User: The target is a bacterial beta-hydroxyacyl-ACP dehydratase: MPAHTIDPPACLLDLDATFLPVAQMRQITRVIAVDGPRIAAIVDLGPDHWVYPQHFPDDPIFPGSLVIEAAGQLVALWAWLQGHRGRPRLVRTSAQFHQPVTRPTPHLELRAEVRGRRHLQFGTVDVMADGRHVARVEAVLAVLAPSPARA
The starting design is a 66-residue minibinder: SDEKEEKVKKLRKEFEKFNSKDLTLRASLDKDGDIVVTIEFNSLAAALKNDFSALLMKLFDPLYFI

The predicted pose of the binder on its target:
Amino acid sequence: MPAHTIDPPACLLDLDATFLPVAQMRQITRVIAVDGPRIAAIVDLGPDHWVYPQHFPDDPIFPGSLVIEAAGQLVALWAWLQGHRGRPRLVRTSAQFHQPVTRPTPHLELRAEVRGRRHLQFGTVDVMADGRHVARVEAVLAVLAPSPARA
Amino acid sequence: SDEKEEKVKKLRKEFEKFNSKDLTLRASLDKDGDIVVTIEFNSLAAALKNDFSALLMKLFDPLYFI
């Protein structure tokens, strides 16, 4: 009956082979679960995260814009796994911020549920830090097939 | 609280620099007193012209205290 899955990937996704931005703009460190409409990922922060010297040396807070960015990246990544490989475009997002993410926070855990309808992806992302629910991000992304002239 | 109301007021002021026929940014407090930020392109055509990572980089400073 079942074919054995004898080699679960050590990484479910090679992030370097995706649409995701490079270097400091890529927030997703690794994908830890994919199950139907659900995807979960880790954003490593650590006390030496590059953003903290900039925001601010005496009050280091992980910016809300990077929380939104991370959430959008995860929604787009789910769509990419479903075969929607065009560059994602933000249509709308609504982010509810419950608590700031302060140093030290070792990582964020993002938990998303995503539904696709044609070229649109509708995601709800819960952002956890140290077991606390720090934000909820709703995002609508458009992911169209890449144009051959722009690929 | 007064602190969150001041943050929302500052956010709204910063967002006016970006708001246009194509892009609407809003900030508010919800019923629990948490800050809510909404970013919306007002048509699919406007959304397709933009990269959300690039937009969020422009919002880096306004959103740094949330």
How does it sit on the target?

Model: The binder's second strand pairs with a target strand, backbone to backbone, from target V91 to F97. Its second helix lies against target R89, V91 and L144. Its third helix and tail cover the target helix around S65 and E69, reaching H55 and F56. All structures and binding effects here are computed, not measured.

User: Taking that as the reference, what is the net effect on binding of S to K at position 53, L to I at 63 and Y to W at 64?

Model: A predicted net loss. Binder K53 rests on target M25, giving up serine's hydrogen bond to target E69. Binder I63 loses the backbone bond to target G64, and W64 no longer packs against target H55 and F56. Any of these could contribute.

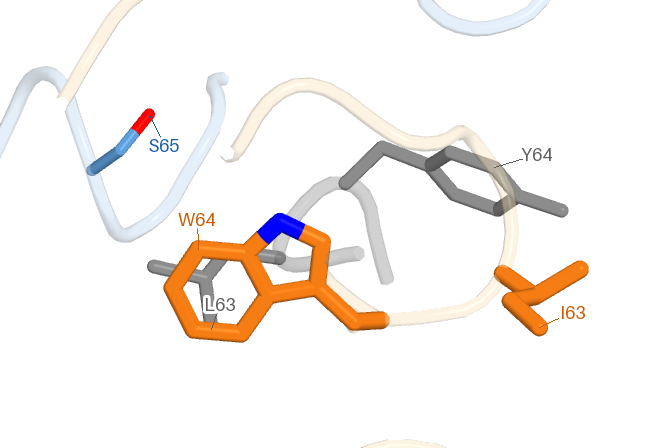
Edits L to I at 63 and Y to W at 64 near target S65, with the old binder overlaid on the new pose, old side chains gray, new ones orange and target residues blue. Each close-up shows one of several predicted models, with close polar atoms joined by dashes; the discussion ignores those that don't recur across predictions.

User: Tell me whether N to L at position 50 leaves binding better or worse.

Model: Worse, by prediction. Binder N50, in a loop, has a backbone-mediated hydrogen bond with target R89, while leucine finds no lasting contact. Losing that polar link may loosen the loop.

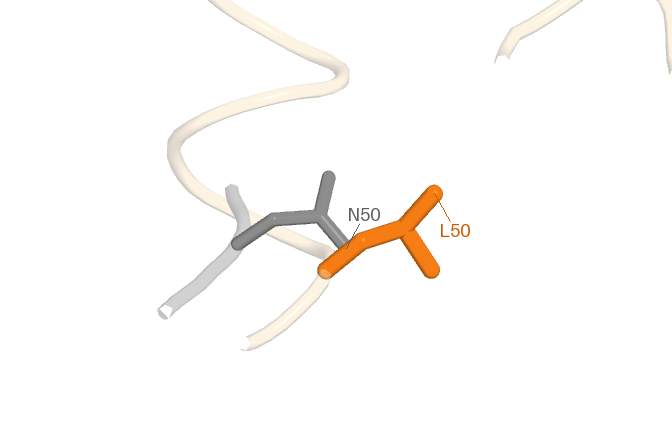
Edit N to L at 50, with no target residue near enough to draw.

User: Does a mutant with I to Y at position 39, L to A at 59 and Y to F at 64 improve binding?

Model: No, predicted binding is much worse. Binder Y39 keeps its backbone bond to target T93 but shifts its packing from target L90 to I68. Binder A59 loses a faint contact with target S65, while F64 engages target H55, P63 and S65. The ring at 39 may be too bulky, though the edits are not separated.

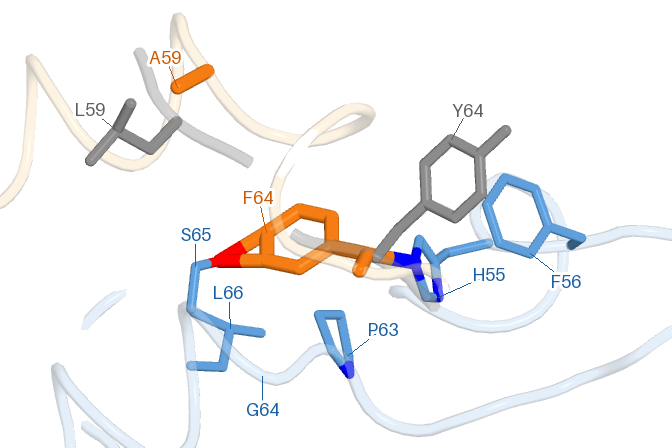
Edits L to A at 59 and Y to F at 64, with target H55, F56 and P63 to L66.

User: How would L to R at position 44, F to L at 52 and M to L at 57 change the interaction?

Model: They would weaken it greatly in the model. Binder R44 only grazes target H119, where leucine packs. Binder L52 keeps target L90 but loses E69 and G72, and L57 still meets target M25. Reduced hydrophobic packing is a plausible cause.

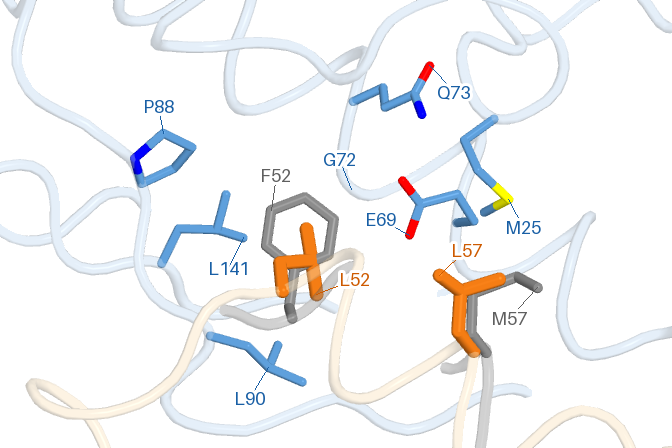
Edits F to L at 52 and M to L at 57, with target residues including M25, E69, G72 and L90.

User: What is the net effect of E to I at position 40, L to R at 55 and Y to I at 64?

Model: A large predicted loss. Binder position 40 still lies against target R92, and neither residue at 55 holds a steady contact. Binder I64 loses most of tyrosine's packing, and binder F60 slips off target V51, H55 and P63. The contacts suggest trouble around the tail without proving it.

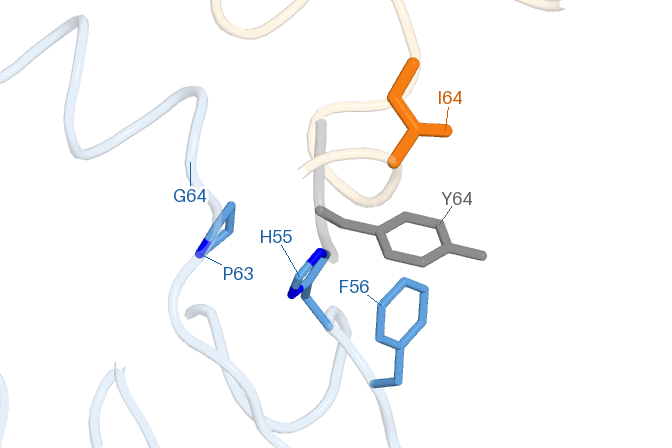
Edit Y to I at 64, with target H55, F56, P63 and G64.

User: Is binding better or worse with L to M at position 56?

Model: Better in the prediction, and this mutant becomes the reference. Binder M56, in the third helix, keeps leucine's packing on target I68 and E69 and adds packing and a backbone hydrogen bond with S65. Some contacts shift elsewhere, but the flexible, unbranched chain probably fits this helix surface more closely.

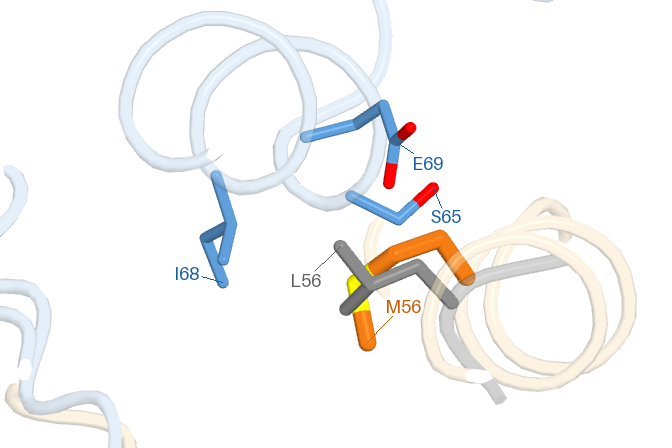
Edit L to M at 56, with target S65, I68 and E69.

User: Does M to I at position 57 improve binding?

Model: No, it is predicted to be roughly neutral, so the reference stays. Both side chains rest on target M25, which seems to accept either hydrophobic shape.

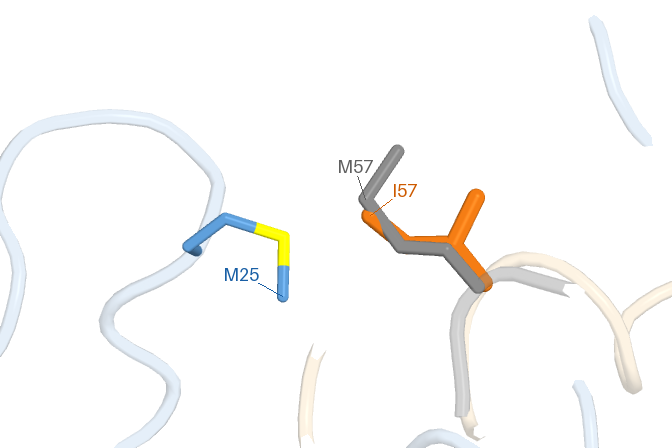
Edit M to I at 57, with target M25.

User: How would D to E at position 34, A to G at 47 and L to E at 48 change the interaction?

Model: They are expected to weaken it. Binder E34 still touches target H98 but loses aspartate's hydrogen bond. In the second helix, binder G47 and E48 give up packing on target V91 and L144 and only brush R89. Either loss could matter, and glycine can also destabilize a helix.

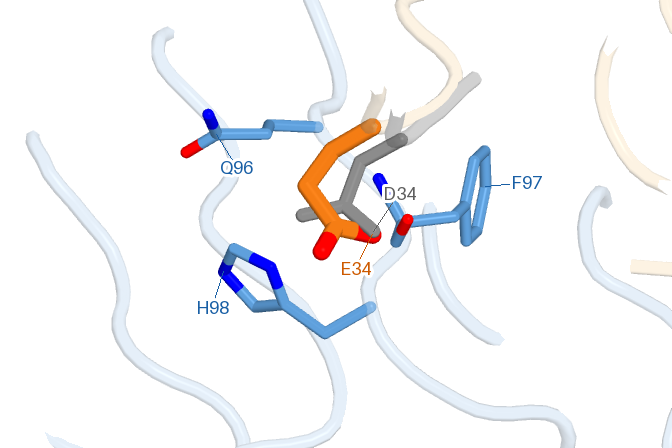
Edit D to E at 34, with target Q96, F97 and H98.

User: What is the net effect of E to K at position 40?

Model: No net effect is predicted. Binder K40 lies against target R92 just as glutamate does, so charge here appears to matter little.

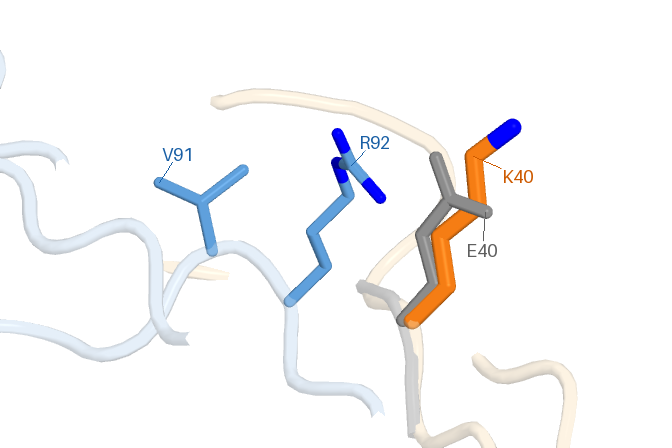
Edit E to K at 40, with target V91 and R92.

User: Tell me whether I to V at position 39, L to M at 59 and F to P at 60 leave binding better or worse.

Model: Worse, as modelled. Binder V39 packs on target L90 and T93, and M59 on target S65. However, binder P60 loses phenylalanine's contacts with target W50 and L66, and the pose shifts. Proline, which disrupts helices, is the likeliest suspect.

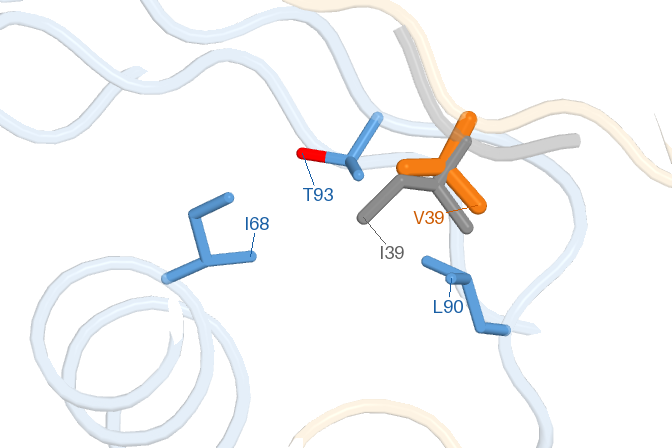
Edit I to V at 39, with target I68, L90 and T93.

User: Does combining F to Y at position 41, L to R at 48 and F to P at 60 improve binding?

Model: No, it makes predicted binding worse. Binder Y41 keeps the backbone bond to target V91, while R48 trades packing on target L144 for a backbone bond with R89. Binder P60 again has no stable contact, which adds to the suspicion without isolating it.

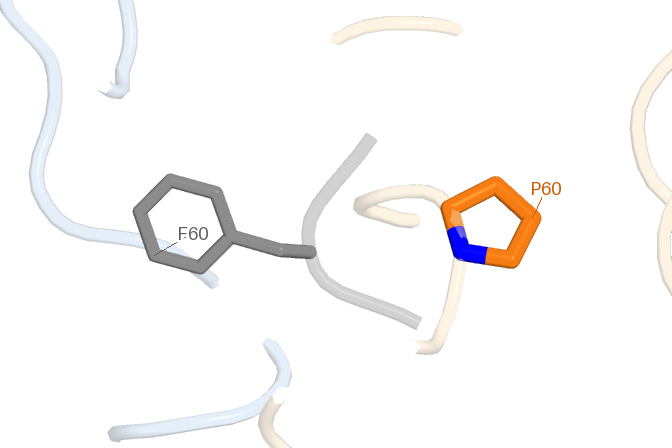
Edit F to P at 60, with the old binder overlaid on the new pose and no target residue near enough to draw.

User: How would T to D at position 38, F to I at 60 and I to V at 66 change the interaction?

Model: They would strengthen it, by prediction, making this mutant the reference. Binder D38 keeps the hydrogen bond to target S94, and V66 leaves target F97 to graze P100. Binder I60 retains target W50 and L66, adds V51, H55 and P63, and makes a backbone bond with S65. Isoleucine may nestle better here, but the gain belongs to the three edits together.

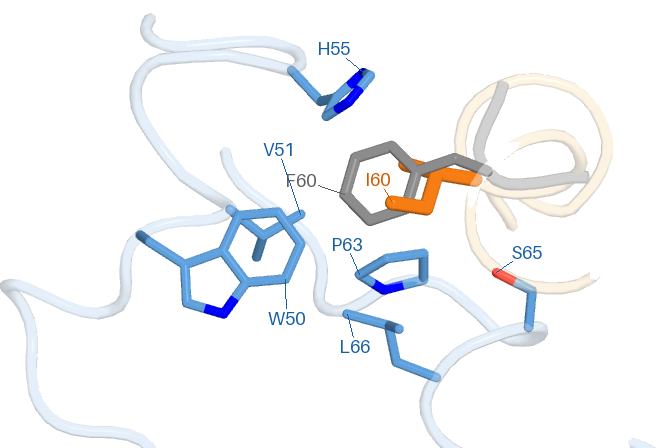
Edit F to I at 60, with target W50, V51, H55, P63, S65 and L66.

User: What is the net effect of I to V at position 35, F to L at 41 and L to I at 59?

Model: A computed net loss. Binder V35 and L41 keep their backbone bonds to target F97 and V91, L41 adds packing on target L90, and binder I59 settles on target S65. Other contacts come and go, and none clearly explains the result.

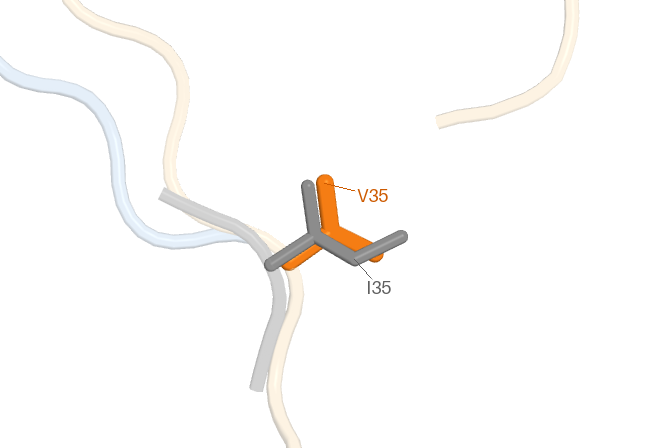
Edit I to V at 35, with no target residue near enough to draw.

User: Is binding better or worse with I to S at position 39?

Model: Far worse in the prediction, with no reliable placement of the binder. Binder I39 pairs with the backbone of target T93. Small, polar serine probably removes hydrophobic bulk that supports this strand or the binder's fold.

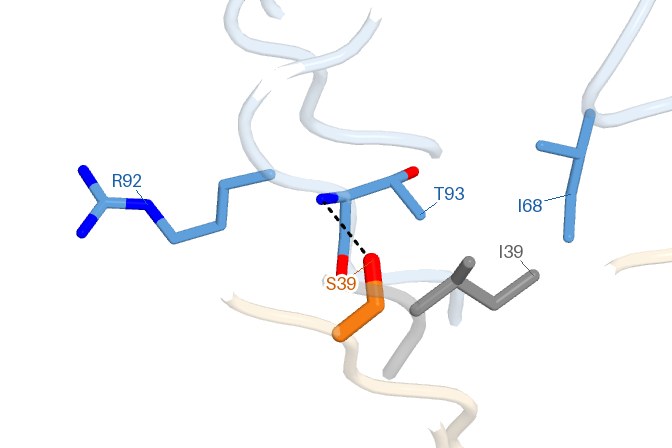
Edit I to S at 39, with target I68, R92 and T93.

User: Does E to P at position 40 improve binding?

Model: No, predicted binding is much worse, and the binder's position becomes uncertain. Binder E40 lies against target R92, between residues that pair with the target's backbone. Proline lacks an amide hydrogen and restricts the backbone, so it probably distorts the strand.

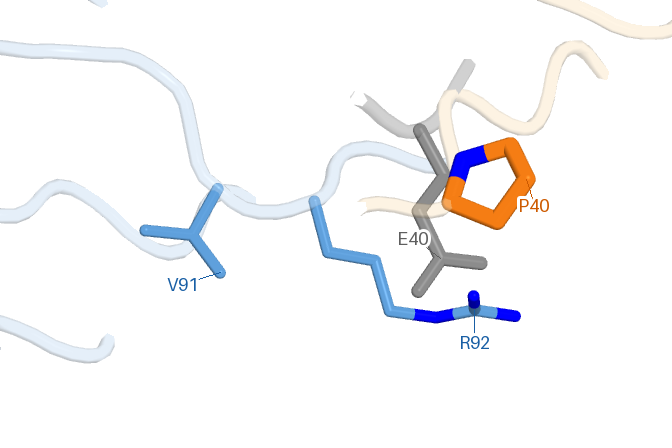
Edit E to P at 40, with target V91 and R92.

User: How would D to E at position 61 change the interaction?

Model: It likely wouldn't, according to the model. Binder E61 keeps aspartate's hydrogen bond to target H55 and adds some packing there, so either acid seems to serve.

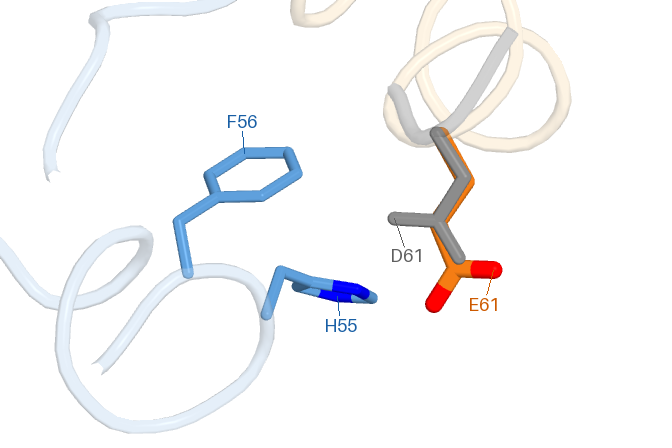
Edit D to E at 61, with target H55 and F56.

User: What is the net effect of E to I at position 40 alone?

Model: Essentially none is predicted. Binder I40 still packs on target R92, although binder R26 now sits near that like charge. This suggests the earlier loss with I40 comes from the accompanying edits at 55 or 64.

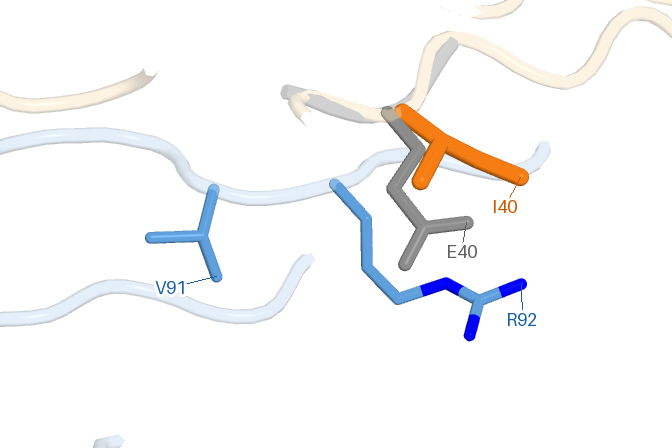
Edit E to I at 40, with target V91 and R92.

User: Which design is best overall?

Model: The reference carrying T to D at position 38, L to M at 56, F to I at 60 and I to V at 66. It has a confidently modelled interface and far better predicted binding than the start: SDEKEEKVKKLRKEFEKFNSKDLTLRASLDKDGDIVVDIEFNSLAAALKNDFSALMMKLIDPLYFV

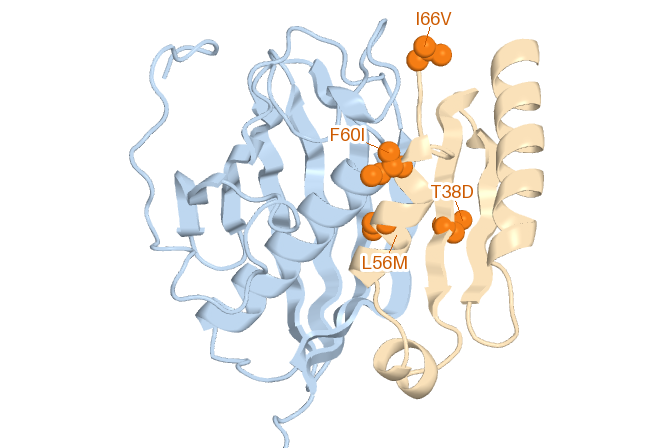
The final complex, with the target pale blue, the binder pale orange and side chains that differ from the start as orange spheres.

User: What does this target want from a binder?

Model: The predictions favor an intact strand, with binder positions 35, 37, 39 and 41 pairing with target F97, A95, T93 and V91. They favor isoleucine over serine at 39, while 40 accepts acidic, basic or hydrophobic side chains, but not proline.

They also favor hydrophobic helix faces: binder M56 on target S65, I68 and E69, methionine or isoleucine at 57 on target M25, and an acid at 61 for target H55. Evidence from combined edits supports binder I60 near target W50 and L66, F52 on target L90, leucines at 44 and 48 near target L144, and L63 and Y64 in the tail.

Beyond serine at 39 and proline at 40, the predictions argue against leucine at 50 and, less certainly, proline at 60 or charges at 44 and 48.